Researcher: This site on a flavin reductase from Rhodospirillales mixes greasy helical side chains and tyrosine rings with charges of both signs. A nanobody has to cover the nonpolar patches while accommodating the charges between them.

The target sequence is: MKYKNVSIDQTRFRSVLGLFATGVTIVTGMTENKTPVGLTVNAFTSLSLSPPLVLFCLDKKTASIDAFDRGNGFALNMLNEDQKNLSVIFSTKVEDRFAEVDHTFWDTGVPILNGCLANLECKIESIHSGGDHLIIVGLVERLQQSKNGRPLLYFKGDYAQISTAK

The starting nanobody is: QVQLQESGGGLVQAGGSLRLSCAASGTIYGGYIMGWYRQAPGKEREFVAAISRDGFTLYADSVKGRFTISRDNAKNTVYLQMNSLKPEDTAVYYCAVIRLFGSLFGNEYYWGQGTQVTVSS

The predicted pose of the binder on its target:
């Protein structure tokens, strides 16, 4: 696919996109060699109610990209406000990320992180190219939510919190 | 653009100490995490330590108890205190800033030039 050469400064583009407040997720997966992987991601969205589809965007340069092939499982682990430290763990190249991360397994064999605001377990339904990223579409097969969780938010290049005032 | 300048490397006897520092110039959009990585000859660059803006620290198992990471947020500077150094710690040490979602939807690494640490027996 060819794209016109456009003159948008990347630093400004990142700044403008950062005004759209998001949650923070860890996307978890499993390689064919049974090595768990995890990525800090904020490019998640709902897609469809019937069938129940979601998507996230994955940088084509991602080292763990081979864990995310059609038919593979993955999970979206929506972080609780107290889970900034998971974002640090999965944003560094620590050699055994899951040794210090409390998790379980559901039906697909990928890690499901404990203590999250919510978890969605998916099978990859389709994959699409979008410039320097892939669009990974997942069919949601299992989910759970916390009873009283509050989200970890990202806004203007930093973490944010929901107000406690009502 | 972010520029990172490491200092404090050098030659030291086994059992000795060094303190590395790294100043980041300019304000870093999404630069919540700063850290240190190292690369020995013929090996891949490996994680050493990271520290978040809020003071959360993370260490590779090989350096826990010997190395201490800290940062001065006002100076945009990260430090690595390396004690009880071993010949195995010999490597080029790179300062890193990790921009959360800096590659749009994923994390982006900014690297310094590196500073050589050599530990003799």
């Amino acid at each position: 696919m060819k794209y016109k050469n456009v003159s948008i400064d990347q630093t400004r583009f990142r700044s403008v996109l950062g005004l759209f407040a998001t949650g923070v997720t860890i996307v978890t997966g499993m390689t064919e060699n049974k090595t768990p992987v995890g990525l800090t991601v904020n490019a998640f969205t709902s897609l469809s109610l019937s069938p129940p589809l979601v998507l996230f965007c994955l940088d084509k340069k991602t080292a763990s990209i081979d864990a995310f092939d059609r038919g593979n499982g993955f999970a979206l682990n929506m972080l609780n406000e107290d889970q900034k430290n998971l974002s640090v763990i999965f944003s560094t190249k620590v050699e055994d990320r899951f040794a210090e991360v409390d998790h379980t397994f559901w039906d697909t064999g990928v890690p499901i992180l404990n203590g999250c605001l919510a978890n969605l377990e998916c099978k990859i339904e389709s994959i699409h190219s979008g410039g320097d990223h892939l669009i990974i579409v997942g069919l949601v097969e299992r989910l759970q939510q916390s009873k009283n969780g509050r989200p970890l938010l990202y806004f203007k290049g930093d973490y944010a919190q929901i107000s406690t005032a009502k | 653009q972010v520029q990172l300048q490491e200092s404090g490397g050098g030659l030291v006897q086994a059992g000795g100490s060094l303190r590395l520092s790294c100043a980041a110039s300019g304000t870093i959009y999404g630069g919540y995490i700063m850290g240190w990585y190292r690369q020995a000859p013929g090996k891949e660059r490996e994680f050493v330590a990271a520290i978040s803006r809020d003071g959360f620290t993370l260490y590779a198992d090989s350096v826990k108890g010997r190395f201490t990471i800290s940062r001065d947020n006002a100076k945009n500077t990260v430090y690595l205190q390396m004690n009880s150094l071993k010949p195995e710690d010999t490597a080029v040490y790179y300062c890193a800033v990790i921009r959360l979602f800096g590659s749009l939807f994923g994390n982006e690494y900014y690297w310094g030039q590196g500073t050589q640490v050599t530990v003799s027996s």

How do they meet?

Modeller: Every structure and outcome here is computed, with no experimental check. Numbering is sequential along each chain, not by an antibody scheme. The binder's CDR1 loop lies near target G157 and Y159, CDR2 follows the target helix from K84 to I89, and CDR3 reaches target R14, Y154 and H133.

Researcher: In CDR1, Y32 rests against target V88 and Y159. What does Y32→W do?

Modeller: Predicted binding is about the same, so the starting nanobody remains the working design, which changes only when a round improves on it. Tryptophan finds no steady partner, suggesting that the tyrosine's contacts are dispensable.

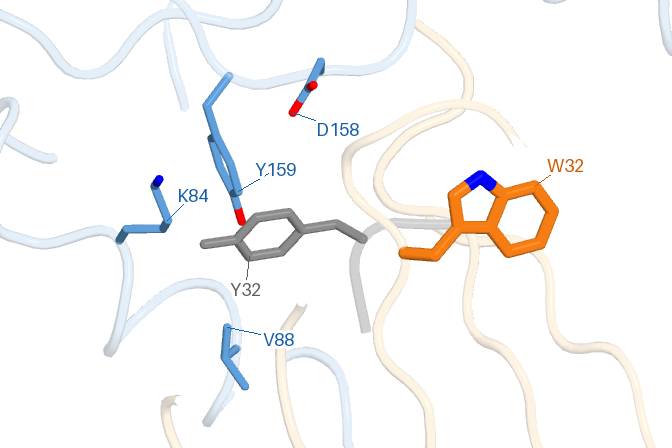
Y32→W near target V88 and Y159, with the old side chain gray, the new one orange and target residues blue. Throughout, dashed lines are the polar contacts of just the one model drawn; the text follows the consensus of the predictions, so the two can differ.

Researcher: What about Y32→N + G102→F + N107→D? In CDR3, the G102 backbone hydrogen-bonds to target R14, and N107 to target S91.

Modelller: The combination is computed to be neutral. F102 settles among target V24, T40, N42, Y154 and Y159, while N32 and D107 only graze the surface. Gains and losses may cancel.

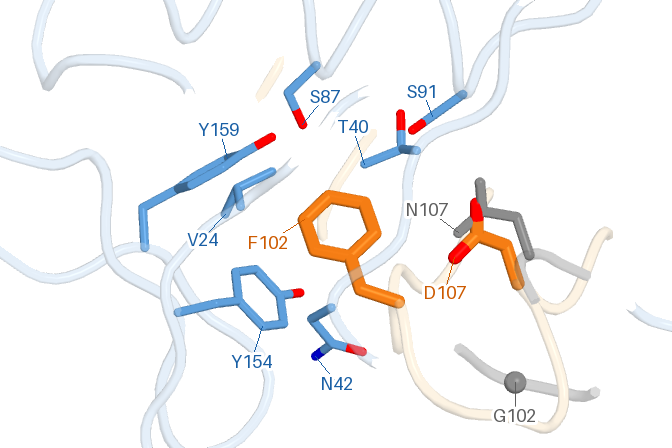
G102→F and N107→D near target S91, Y154 and Y159, with the old binder overlaid on the new pose.

Researcher: F105 in CDR3 touches target A43, C57 and H133. How does F105→V fare?

Modeller: It is predicted to bind about as well. Valine keeps those neighbors and adds target V41, so a ring seems unnecessary here.

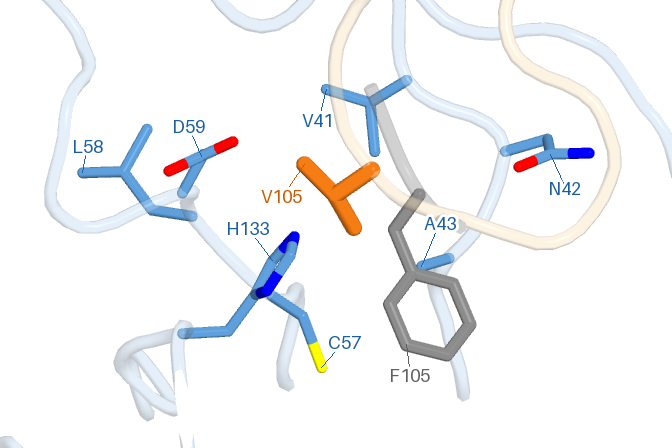
F105→V among target V41, A43, C57 and H133.

Researcher: And L58→I in CDR2, where leucine meets target I89 and V94?

Modeller: Predicted binding hardly moves. Isoleucine keeps target I89 and trades V94 for V88, plausibly an even exchange of nonpolar contacts.

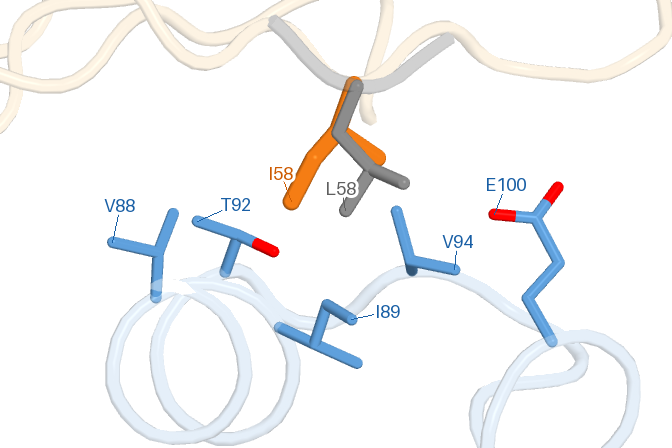
L58→I beside target V88, I89 and V94.

Researcher: G102→H + G106→D replaces CDR3 glycines, the first bonded to target R14 and the second brushing target T40. What happens?

Modeller: The pair is computed to make little difference. Histidine lies against target R14, L17, G18 and Y154, hydrogen-bonding to the L17 and G18 backbones. The aspartate approaches target D59, where repulsion could offset that gain.

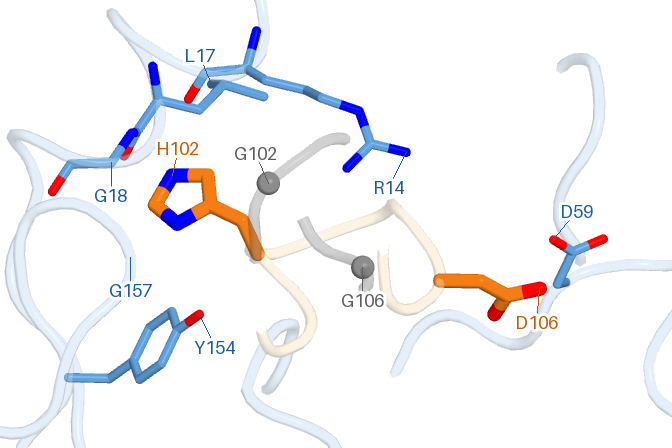
G102→H + G106→D near target R14, L17 and D59, with the old binder overlaid on the new pose.

Researcher: L104 in CDR3 leans on target F13 and L17. What comes of L104→F?

Modeller: Predicted binding stays level. The residue now touches target C57 and bonds through its backbone to target H133, while binder F101 changes partners. The loop apparently finds a comparable arrangement.

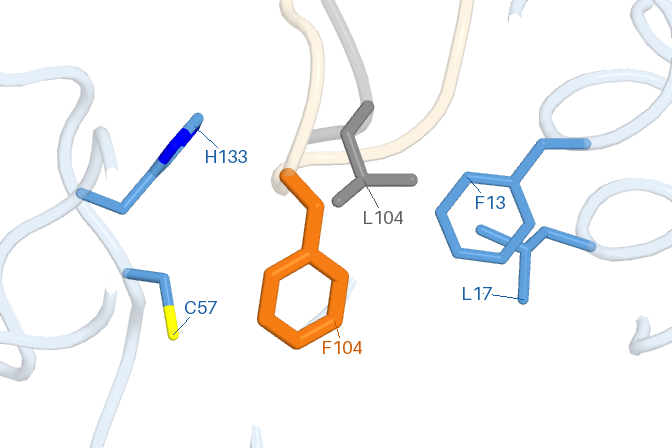
L104→F with target F13, L17, C57 and H133.

Researcher: Consider D54→K + F105→L. D54 in CDR2 forms a salt bridge with target K84, and F105 sits against target A43, C57 and H133.

Modeller: This version is predicted to bind worse. Leucine preserves the ring's contacts, but K54 exchanges the salt bridge for a hydrogen bond to the target Y159 backbone. Since valine is tolerated at 105, the charge reversal is the likelier cause.

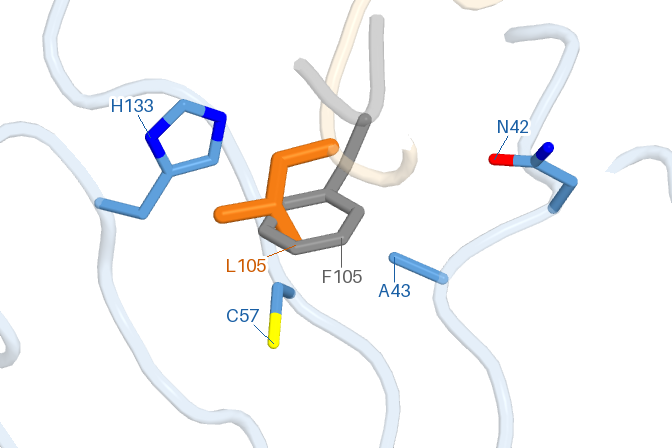
F105→L beside target A43, C57 and H133.

Researcher: What of G30→Y + G102→T? The backbone of G30, in CDR1, bonds to target G157, and that of G102 to target R14.

Modeller: There is no clear change in predicted binding. Y30 reaches target K84 and makes a backbone hydrogen bond to target D158, while T102 skims target R14 and Y154. The new contacts may merely replace the old.

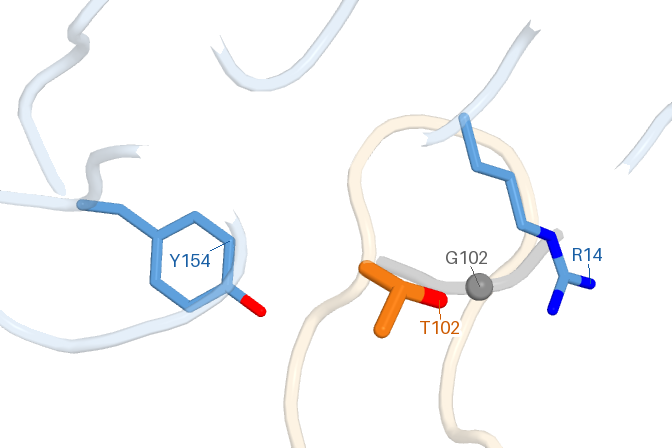
G102→T near target R14 and Y154.

Researcher: And G102→Y alone, at that same glycine bonded to target R14?

Modeller: It is computed to be neutral. Tyrosine makes only glancing contact with target N42 and Y154, so its ring probably buries little surface.

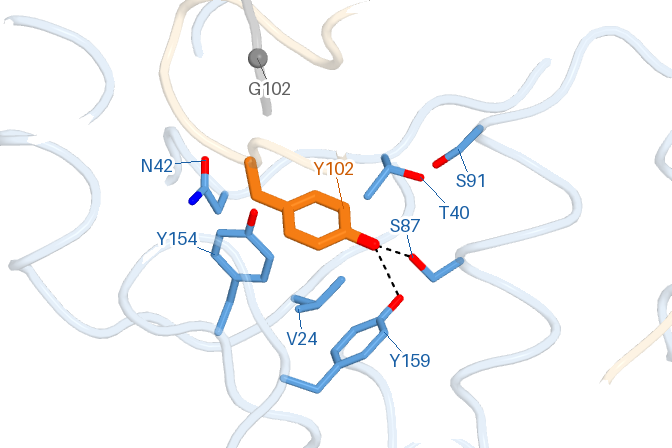
G102→Y near target N42 and Y154, with the old binder overlaid on the new pose.

Researcher: Y29 in CDR1 touches target S15, K156 and G157, bonding to the G157 backbone. What does Y29→R + G102→F do, with G102 still bonded to target R14?

Modeller: Predicted binding is stronger, and both swaps enter the working design. The pose shifts, R29 has no lasting contact, and F102 nestles among target V24, T40, N42, S87, S91, Y154 and Y159, partly replacing binder F101. Burying a ring beside those tyrosines plausibly helps, but neither swap is isolated, and the earlier combination containing F102 is neutral.

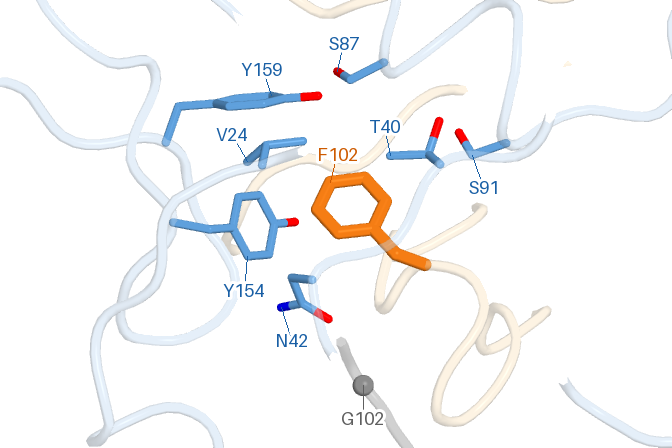
G102→F among target V24, T40, Y154 and Y159, with the old binder overlaid on the new pose.

Researcher: F56 in CDR2 now covers target N85, V88 and I89. How about F56→W?

Modeller: That swap is computed to be unfavorable. Tryptophan retains target N85 and V88 but loses I89, so the larger ring may sit less well in these surroundings.

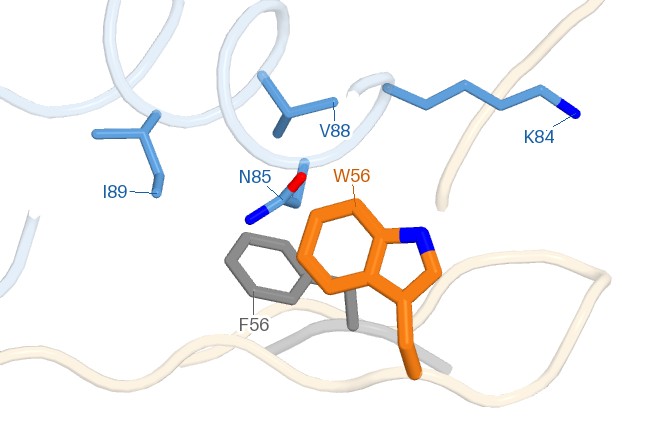
F56→W against target N85, V88 and I89.

Researcher: G31 in CDR1 hydrogen-bonds through its backbone to target G157 and D158. What follows from G31→A?

Modeller: The design is predicted to bind better, and A31 is kept. Both bonds survive, and alanine now touches target Y159. Its methyl group likely adds nonpolar contact without disturbing the backbone pairing.

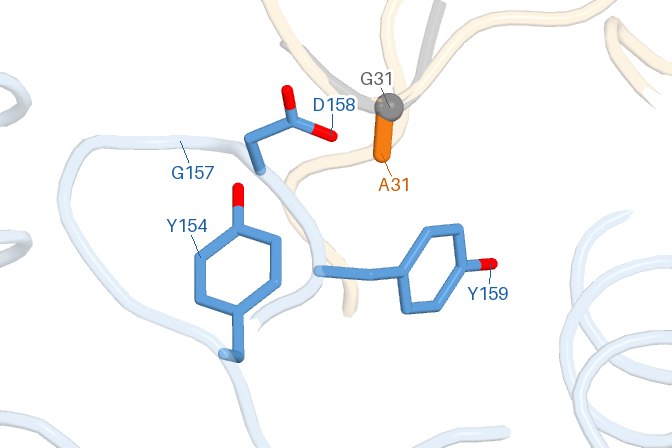
G31→A beside target G157, D158 and Y159.

Researcher: Take F56→E + G106→Y. F56 lies on target N85, V88 and I89, and G106 now grazes target R14.

Modeller: Predicted binding is much weaker. Y106 leans on target R14, but E56 retains only target N85. Replacing a ring with a charge over the greasy target V88 and I89 is probably costly, though losing glycine may also strain CDR3.

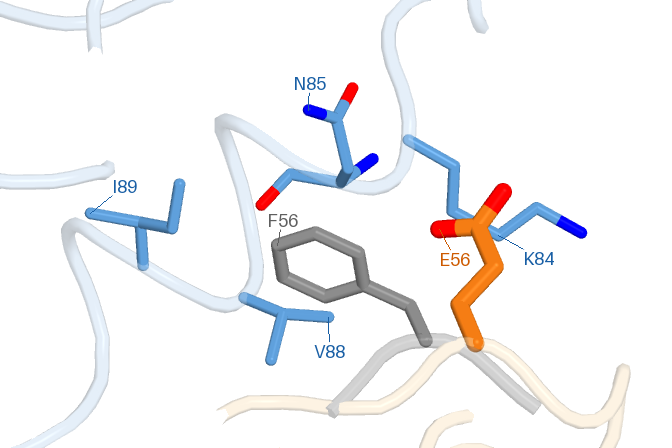
F56→E near target N85, V88 and I89.

Researcher: What about I33→V + S52→N + F56→W? I33 in CDR1 contacts target V88, S52 in CDR2 just reaches it, and F56 covers target N85, V88 and I89.

Modeller: Together they are computed to be favorable, and all join the working design. V33 stays on target V88, N52 brushes target K84, and W56 holds all the phenylalanine's partners. Binder framework residue Y37 gains a bond to the target K93 backbone. Tryptophan alone is unfavorable in the earlier round, so its changed neighbors may help accommodate it.

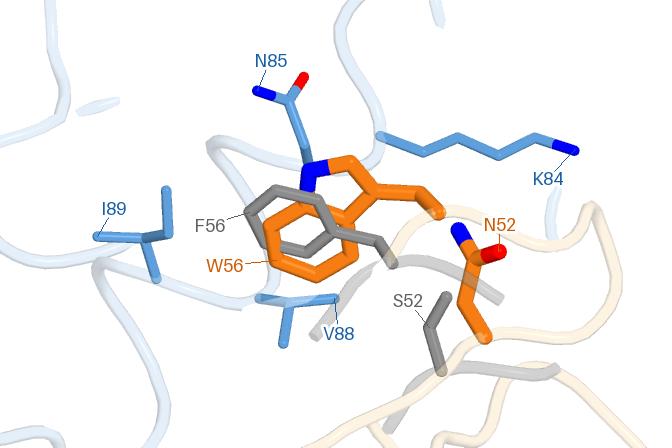
F56→W and S52→N beside target K84, N85, V88 and I89.

Researcher: In CDR3, F101 now rests on target R14, while Y109 skims target S91, T92 and K93. How does F101→Y + Y109→L fare?

Modeller: It is predicted to bind far worse. Y101 still meets target R14, L109 has no stable partner, and binder Y37 loses its bond to target K93. Removing the ring at 109 may loosen that edge, although the added hydroxyl at 101 could also matter.

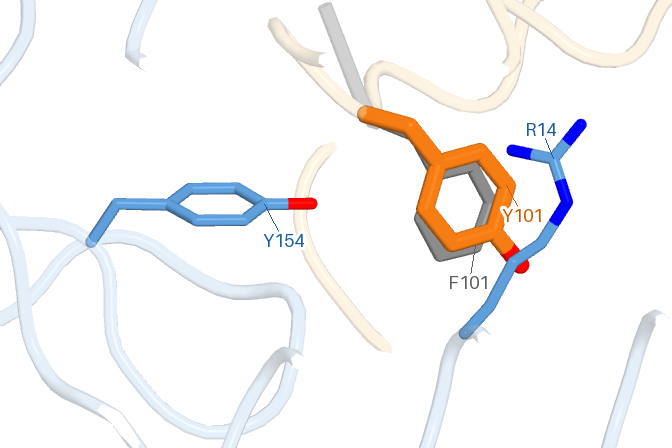
F101→Y near target R14 and Y154.

Researcher: And A50→V + N107→P? A50 in CDR2 has no regular target contact, while N107 hydrogen-bonds to target S91.

Modeller: Predicted binding is stronger, so both are carried forward. V50 still has no steady partner, and P107 gives up the hydrogen bonding. Binder L104 and F105 gain contact with target H133 and R14, respectively. Proline might stiffen the loop usefully, but the contacts do not clearly explain the gain.

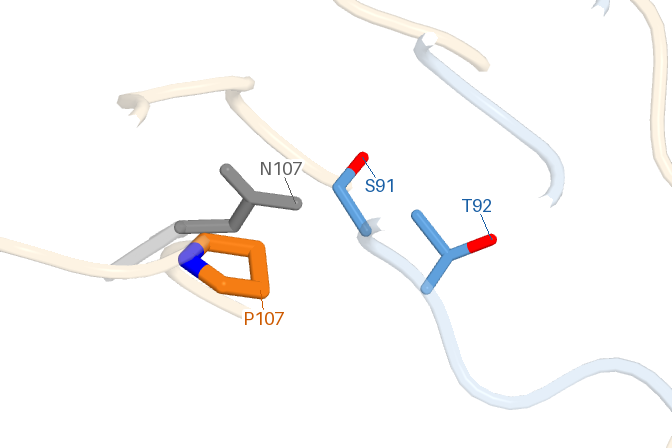
N107→P beside target S91 and T92.

Researcher: V33 touches target V88, and R99 in CDR3 sits near the like-charged target R14. What does V33→Y + R99→A do?

Modeller: The pair is computed to be strongly unfavorable. Y33 still touches target V88, and A99 removes the apparent repulsion, so the contacts offer no explanation. Tyrosine might crowd its neighbors, or arginine might support the loop.

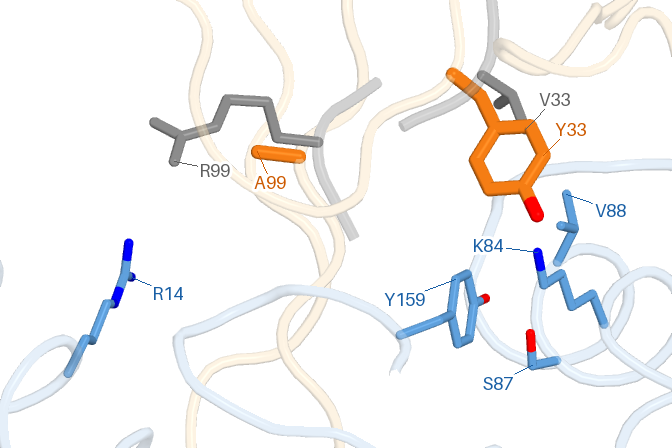
V33→Y + R99→A with target R14, V88 and Y159.

Researcher: What about F105→S + Y109→F? F105 now lies against target R14, and Y109 rests on target K93 and bonds to its backbone.

Modeller: Predicted binding is far weaker. Serine hydrogen-bonds to target R14 in place of the ring's packing, and F109 stays on target K93 without its hydrogen bond. Either the lost nonpolar bulk or the missing hydroxyl could be responsible.

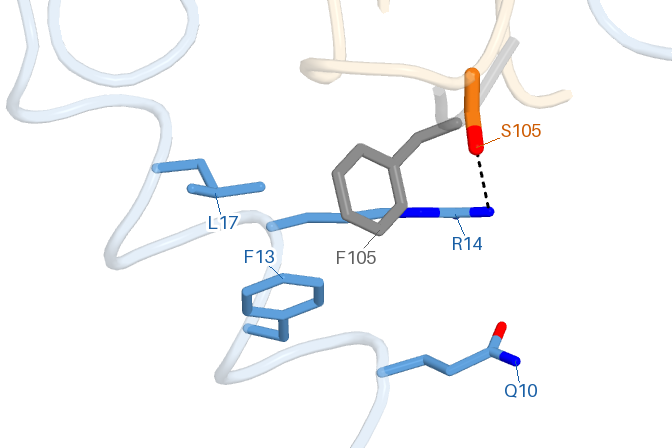
F105→S near target F13, R14 and L17.

Researcher: Which design comes out best overall?

Modeller: The one carrying Y29→R + G31→A + I33→V + A50→V + S52→N + F56→W + G102→F + N107→P. It is predicted to bind far better than the start, with a confidently modelled interface.

Its sequence is: QVQLQESGGGLVQAGGSLRLSCAASGTIRGAYVMGWYRQAPGKEREFVAVINRDGWTLYADSVKGRFTISRDNAKNTVYLQMNSLKPEDTAVYYCAVIRLFFSLFGPEYYWGQGTQVTVSS

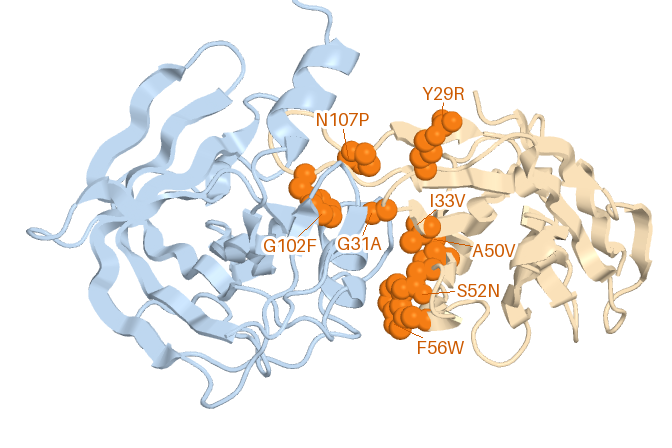
The final complex, with the target pale blue, the binder pale orange and side chains that differ from the start as orange spheres.

Researcher: What does this target want from a binder?

Modeller: The predictions favor nonpolar contact in two main places. One is the pocket lined by target V24, T40, Y154 and Y159, occupied by phenylalanine at binder position 102, where histidine, threonine and tyrosine variants bring no gain. The other is the helix face at target V88 and I89, met by an aromatic residue at binder 56 and a compact aliphatic one at 33. Both F102 and W56 appear in improved designs only alongside other swaps. The one isolated gain is alanine at 31, which touches target Y159 while keeping its backbone bonds.

Around these, the favored design pairs binder D54, R53, K64 and E108 with target K84, D158, E100 and R14, respectively. Binder Y37 and Y109 hydrogen-bond to the target K93 backbone, and binder F101 and F105 lie against target R14.

The predictions disfavor combinations that reverse the charge at binder 54, put a charge at 56, pair serine at 105 with phenylalanine at 109, or pair tyrosine at 101 with leucine at 109. They also disfavor enlarging 33 while removing R99, even though that removes a like-charge contact.